The target is a TrmB N-terminal domain-containing transcription regulator from a Candidatus Bathyarchaeota archaeon.

Target sequence: MSLERIVKAIMSMNLSENDAQVYIFLALNGPHRAREISRRMDLYKGQLYRSLRNLRDKDIALATDHSPAVFSVIPFEKVLDMLVEIRKEQESAIRDAKEELLSSWQKVIKRNSKNN

Starting antibody Fv, with VH and VL each numbered sequentially: VH: QVQLQESGPGLVEPSGTLSLTCAVSGGSITSKQRWTWVRQTPGTGLEWIGEININGRTEYNPSLKSRVTISVDKSKNQFSLKLSSVIAADTAAYYCARLEIVASPYEYWGQGTLVTVSS VL: DIQMTQSPSSLSASVGDRVSITCRASQNVSRSLNWYQQKPGKAPKLLINAASNLQSGVPSRVSGSGSGTDFTLTISSLQSEDFATYYCQQSFSAFLTFGQGTKVEIK

Here is the predicted structure of the unmutated complex.
Amino acid sequence: MSLERIVKAIMSMNLSENDAQVYIFLALNGPHRAREISRRMDLYKGQLYRSLRNLRDKDIALATDHSPAVFSVIPFEKVLDMLVEIRKEQESAIRDAKEELLSSWQKVIKRNSKNN
Amino acid sequence: QVQLQESGPGLVEPSGTLSLTCAVSGGSITSKQRWTWVRQTPGTGLEWIGEININGRTEYNPSLKSRVTISVDKSKNQFSLKLSSVIAADTAAYYCARLEIVASPYEYWGQGTLVTVSS
Amino acid sequence: DIQMTQSPSSLSASVGDRVSITCRASQNVSRSLNWYQQKPGKAPKLLINAASNLQSGVPSRVSGSGSGTDFTLTISSLQSEDFATYYCQQSFSAFLTFGQGTKVEIK
């Protein structure tokens, strides 16, 4: 399995390439402070903190409460479990939208047919 | 495949400047990689000198920082090392390398070149 | 600076032996610890990154373990091509440092 496929899988969770790369860095290398991550990955401070925020908002990254904060990530298997759940939710939403729209469409067709 | 090759003078006089170039072939210097110099002696082993990215940002070994300049020439697909005010202890095999950002662990190293500091 | 100390500095072993090399960091480096193999006249070759991730083309008899400050490289059944010098290297900080090396020699 190529690293590129892993990056694309993570990005499919509405995450950027930088977000995926920060995730992979922490998953492989363990907990680090933002300064070390920024230097190792050649990311400007703003870019890094945006990615850390995006990952934390999805409950993929964690930060310690103390200064300087140490960042870590959940195991990749759990990230894939999250992706599976997102896909299930999307499938259900599409089914619900289809049923609702088809019902509305049938009402439009019946109305037009009676008026003619 | 990516290949790296060091070139430069093998002999440098004390207090002079060591100057090496690493030519990159089979790929291009990009912003996502770390272009690195490492040296080695039997007495000190492997020592990281520093690195540069495509945008010219550098990190240097603190013990060498005052004497080291690493630069990149995108048009020639090369990066370079200058070490000023050399002494006998700077005699070493010098390697250039491409060390990937952690997400892609592939590394490429040059064959190394011996630089001797002697009168 | 993060100092890396390897043990032993050298060892003699026979084909088929189990070999372990330890590396100690002067401070916590999480799993940002690499292992390299170097043969005479050659550049170092990355074997393991992030403490335990085996690189492509490296035989499964080679393994790495550890986190924090104490790390181990193990070769479960030494082969003739494994006689080389091995280095650990921390990549936790921006300033990479190597251990002093461990020479594995034929007995």

All structures and binding effects here are computed, not measured, and may be mistaken.

## Mutant 1

Problem: VH Ile101 rests against target Met41, and VL Asn53 grazes target Leu28. Do VH Ile101Met and VL Asn53Tyr together do anything to binding?

Solution: Not really; the prediction is neutral, so the parent stays. Met101 only brushes target Arg40, Met41 and Asp42, Tyr53 finds no lasting partner, and VL Arg31 loses its hydrogen bond to the target Ala27 backbone.

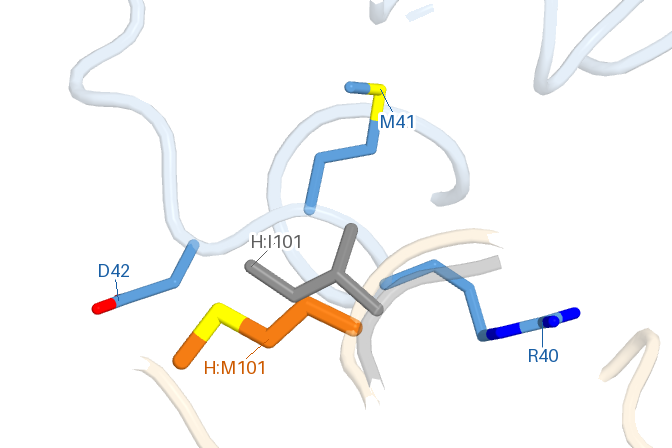
VH Ile101Met near target Arg40, Met41 and Asp42, with the old side chain gray, the new one orange and target residues blue. Throughout, dashed lines are the polar contacts of just the one model drawn; the text goes by what most predictions agree on, which may be fewer bonds.

## Mutant 2

Problem: Does VH Ile101Met alone, replacing the side chain against target Met41, disrupt association?

Solution: No, predicted association is about the same, and the parent stays. Met101 lies against target Arg40, Met41 and Asp42, but this wider contact apparently earns nothing.

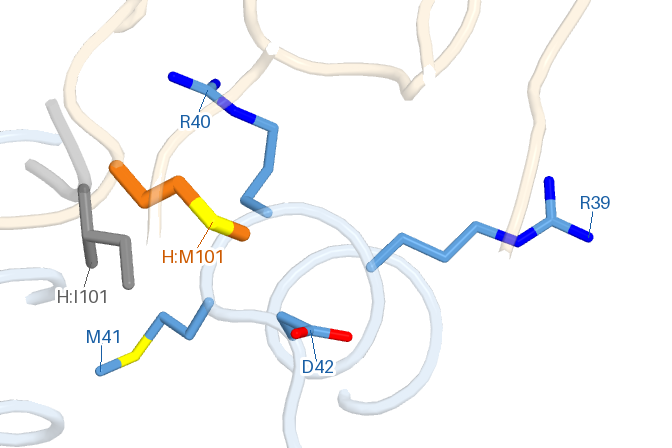
VH Ile101Met beside target Arg39 through Asp42.

## Mutant 3

Problem: VL Ser91 hydrogen-bonds to target Arg40 through both backbone and side chain. Can I order VL Ser91Trp without worrying about losing binding?

Solution: No, predicted binding drops sharply, and the change is rejected. No reliable bound structure emerges. Tryptophan's large rings may simply not fit beside Arg40.

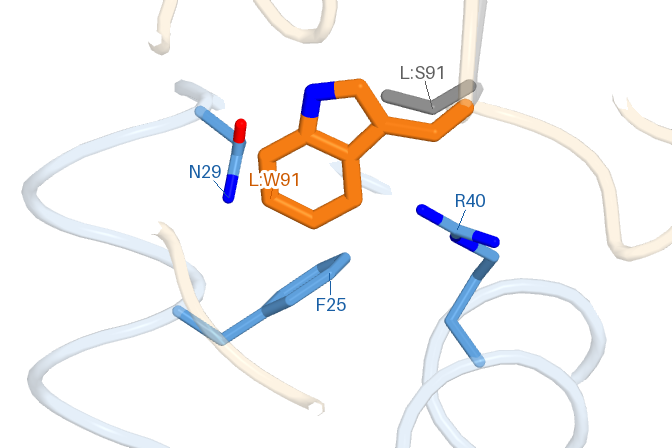
VL Ser91Trp with target Phe25, Asn29 and Arg40.

## Mutant 4

Problem: VH Arg34 only skims target Arg40. Would VH Arg34Asn be a step backward?

Solution: Yes, modelled binding worsens greatly, so Arg34 stays. The complex cannot be placed with confidence. So faint a contact does not explain the loss; perhaps the arginine supports the antibody's own loops.

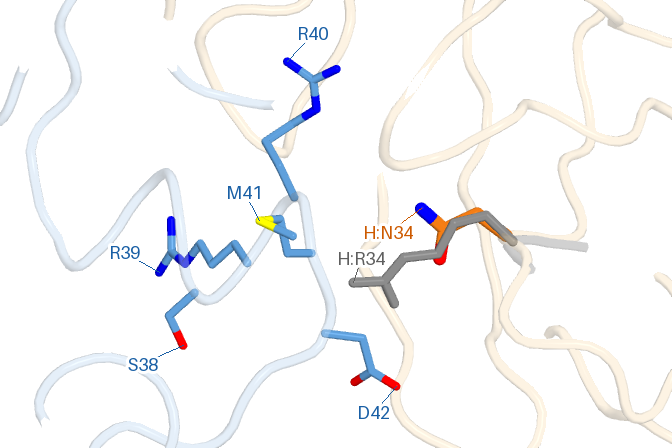
VH Arg34Asn near target Ser38 through Asp42.

## Mutant 5

Problem: VL Phe92 sits against target His32 and Glu36. Does VL Phe92Tyr help, hurt or make no difference?

Solution: It helps predicted binding, and this mutant becomes the parent. Tyr92 keeps the same partners, while VL Ser32 stops packing against target Asn29. The contacts offer no clear explanation, though a hydroxyl-bearing ring plausibly suits these polar neighbors.

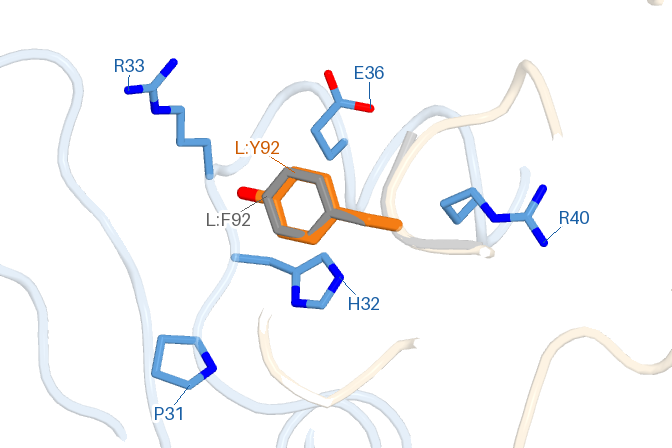
VL Phe92Tyr with target Pro31, His32, Arg33, Glu36 and Arg40.

## Mutant 6

Problem: The VL Ser91 backbone hydrogen-bonds to target Arg40, and VL Ser93 grazes target Glu36 and Arg40. Do VL Ser91Asn and Ser93Thr weaken or strengthen binding?

Solution: Neither; computed binding is steady, and the parent stays. Asn91 keeps the backbone bond and leans on Arg40, Thr93 meets Glu36, and VL Ser32 gains a hydrogen bond to Arg40. Position 91 seems to have room for a modest polar side chain.

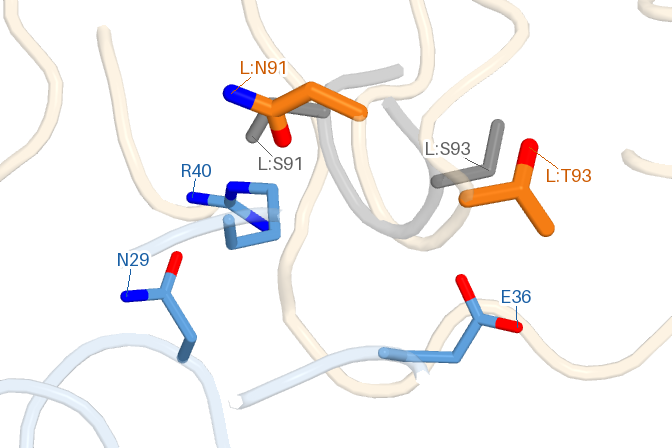
VL Ser91Asn and Ser93Thr near target Asn29, Glu36 and Arg40.

## Mutant 7

Problem: VL Ala94 touches target Arg39. Does VL Ala94Arg affect binding at all?

Solution: Yes, it weakens predicted binding and is discarded. Arg94 still touches Arg39, likely bringing positive charges too close. A new salt bridge from VH Glu51 to Arg39 and a hydrogen bond from VL Ser32 to target Arg40 do not compensate.

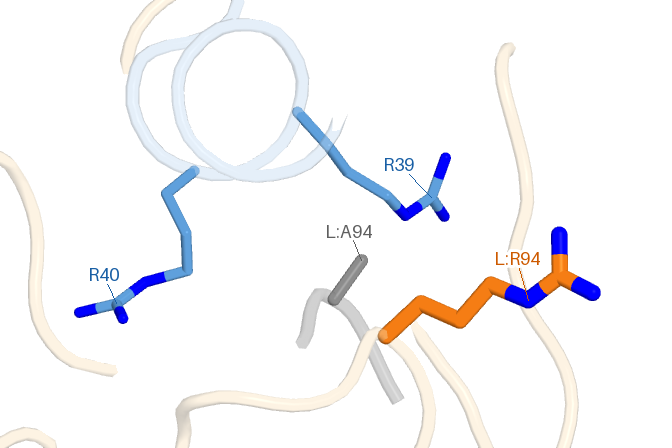
VL Ala94Arg beside target Arg39 and Arg40.

## Mutant 8

Problem: VH Val102 contacts target Ile24, while VL Ser93 brushes target Glu36 and Arg40. Do VH Val102Gln and VL Ser93Asp disrupt association?

Solution: No, modelled association is essentially unaffected, and the parent stays. Gln102 hydrogen-bonds to target Gln21, and VH Ile101 now packs against Arg40. Asp93 forms a salt bridge with target Arg39 but sits near the like-charged Glu36, so gains and costs may cancel.

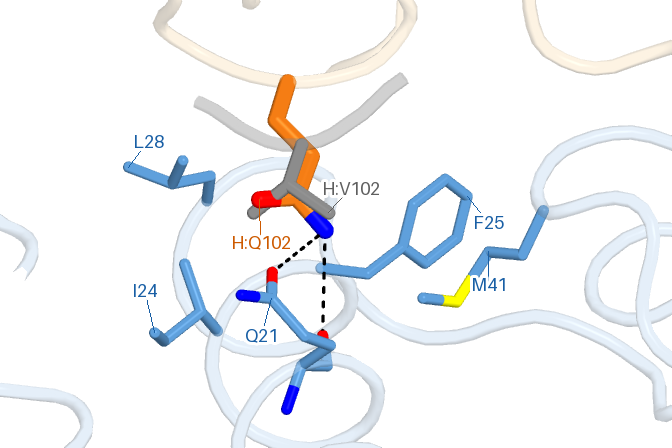
VH Val102Gln with target Gln21, Ile24, Phe25, Leu28 and Met41.

## Mutant 9

Problem: VH Ile101 still lies against target Met41. Can I order VH Ile101Asn without fear of losing binding?

Solution: Yes, binding is predicted to improve, and this is the new parent. Asn101 merely grazes target Arg40, but hydrogen bonds appear from VH Lys32 to target Gln21 and from VL Ser32 to Arg40. Since methionine gained nothing here, hydrophobic packing seems dispensable; a polar residue may let neighbors settle better.

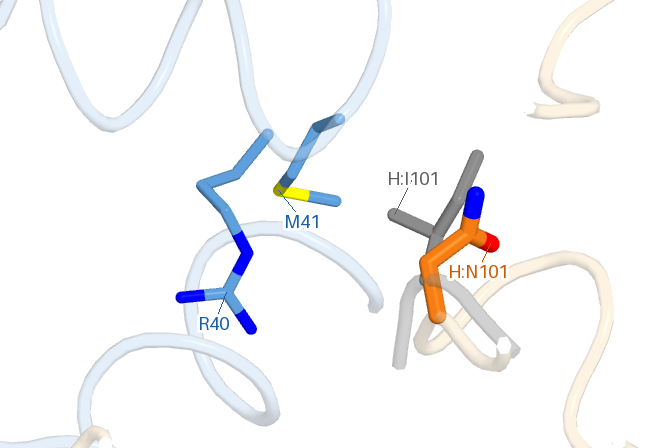
VH Ile101Asn near target Arg40 and Met41.

## Mutant 10

Problem: VH Ser104 has no consistent target partner. Would VH Ser104Pro set the binder back?

Solution: Yes, predicted binding worsens, so serine stays. Pro104 reaches target Leu3, VH Ala103 meets target Leu28, and VH Asn101 engages target Arg40. However, VH Val102 leaves target Ile24 and Phe25, and VH Lys32 loses its bond to target Gln21. Proline's rigid backbone probably reshapes CDR-H3.

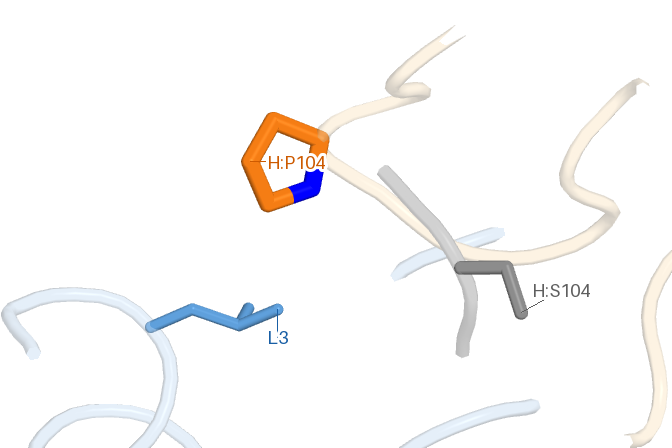
VH Ser104Pro near target Leu3, with the old binder laid onto the new pose.

## Mutant 11

Problem: VH Arg57 forms a salt bridge with target Asp42, and VH Ser104 lacks a regular partner. How do VH Arg57Asn and Ser104Pro rate together?

Solution: They hurt computed binding, and neither is kept. Asn57 holds no stable contact, Pro104 just skims target Leu3, and VH Val102 and Lys32 lose the same contacts as before. Proline alone is already unfavorable, so the salt bridge's worth remains unclear.

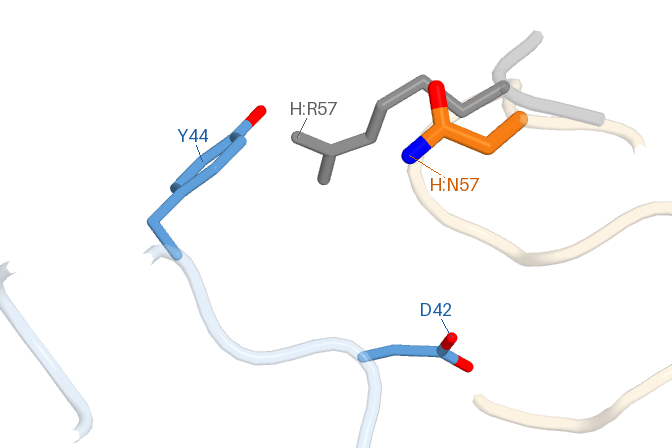
VH Arg57Asn near target Asp42 and Tyr44.

## Mutant 12

Problem: VH Asn53 touches and hydrogen-bonds to target Asp42, while VH Asn55 grazes target Tyr44. Do VH Asn53Ser and Asn55Lys weaken or strengthen binding?

Solution: They strengthen predicted binding, and both enter the parent. Ser53 preserves the Asp42 contacts, and Lys55 hydrogen-bonds to that residue's backbone. VH Arg34 bonds to the target Arg40 backbone. VH Lys32 trades its hydrogen bond to target Gln21 for packing there and a salt bridge with target Glu17, while VH Val102 leaves Gln21 and target Ile24. Added positive charge near Asp42 may help, but neither change is tested alone.

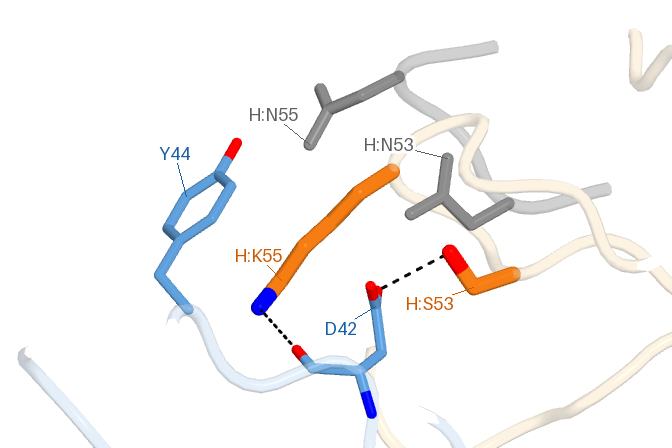
VH Asn53Ser and Asn55Lys with target Asp42 and Tyr44.

## Mutant 13

Problem: VL Tyr92 covers target His32 and Glu36 and now hydrogen-bonds to the target Arg33 backbone. Does VL Tyr92Val do anything to binding?

Solution: Yes, modelled binding weakens, so tyrosine stays. Val92 reaches only His32, and the VL Ala94 backbone loses its bond to Glu36. Tyrosine's advantage over both valine and phenylalanine suggests that ring and hydroxyl each matter.

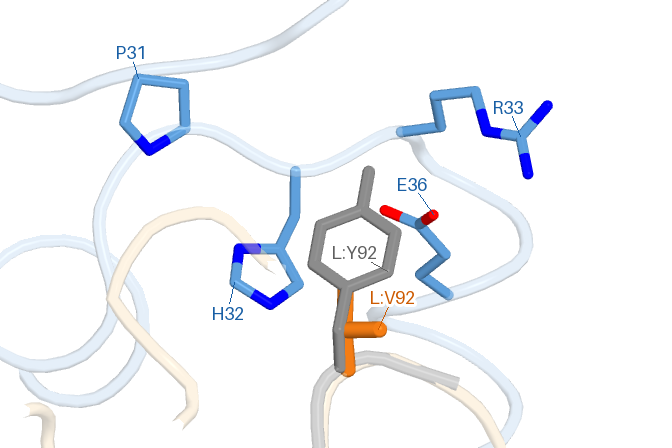
VL Tyr92Val with target Pro31, His32, Arg33 and Glu36.

## Mutant 14

Problem: In the current parent, VH Ser104 rests against target Leu3. Does VH Ser104Pro disrupt association in this setting?

Solution: Yes, predicted association is badly disrupted, and the parent stays. Pro104 keeps the Leu3 contact, and VH Arg34 bonds to the target Arg39 backbone. But packing is lost between VH Lys32 and target Gln21, VH Ser53 and target Asp42, and VH Val102 and target Phe25. Every Pro104 mutant loses that Phe25 contact, again suggesting a distorted loop.

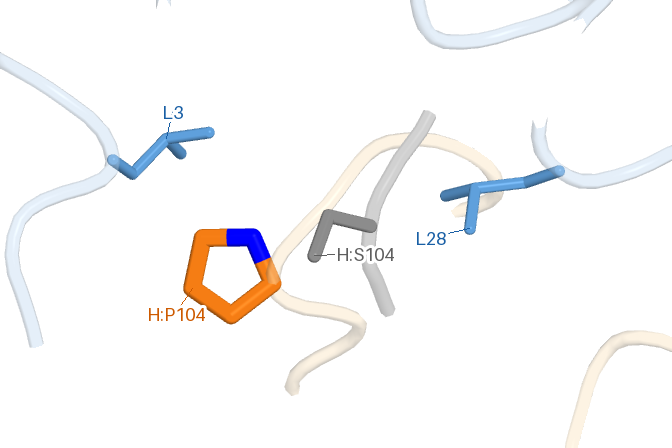
VH Ser104Pro near target Leu3 and Leu28.

## What the target wants

The best design is mutant 12, carrying VL Phe92Tyr and VH Ile101Asn, Asn53Ser and Asn55Lys. Its predicted binding is far better than the starting antibody's, with moderate confidence in the modelled interface.

Final sequence: VH: QVQLQESGPGLVEPSGTLSLTCAVSGGSITSKQRWTWVRQTPGTGLEWIGEISIKGRTEYNPSLKSRVTISVDKSKNQFSLKLSSVIAADTAAYYCARLENVASPYEYWGQGTLVTVSS VL: DIQMTQSPSSLSASVGDRVSITCRASQNVSRSLNWYQQKPGKAPKLLINAASNLQSGVPSRVSGSGSGTDFTLTISSLQSEDFATYYCQQSYSAFLTFGQGTKVEIK

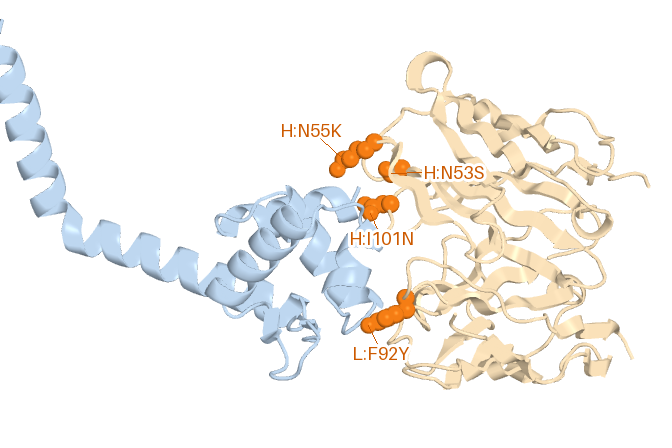
The whole final complex, with the target pale blue, the binder pale orange and side chains that differ from the start as orange spheres.

The predictions favor complementary charges and hydrogen bonds around target Arg39, Arg40 and Asp42. VH Glu59 and Glu51 pair with the arginines, while VH Ser53, Lys55 and Arg57 surround Asp42. VH Lys32 meets target Glu17, and VH Arg34 bonds to the neighboring Arg40 and Met41 backbone of the target.

Target Ile24 and Phe25 take the small hydrophobic side chains of VH Val102 and Ala103, whereas VH position 101 does best with polar asparagine. VL Ser30, Arg31 and Ser32 hydrogen-bond along target Ala27 to His32, and tyrosine is preferred at VL position 92, against target His32 and Glu36.

The predictions argue against tryptophan at VL 91, valine at VL 92, arginine at VL 94, asparagine at VH 34 and proline at VH 104.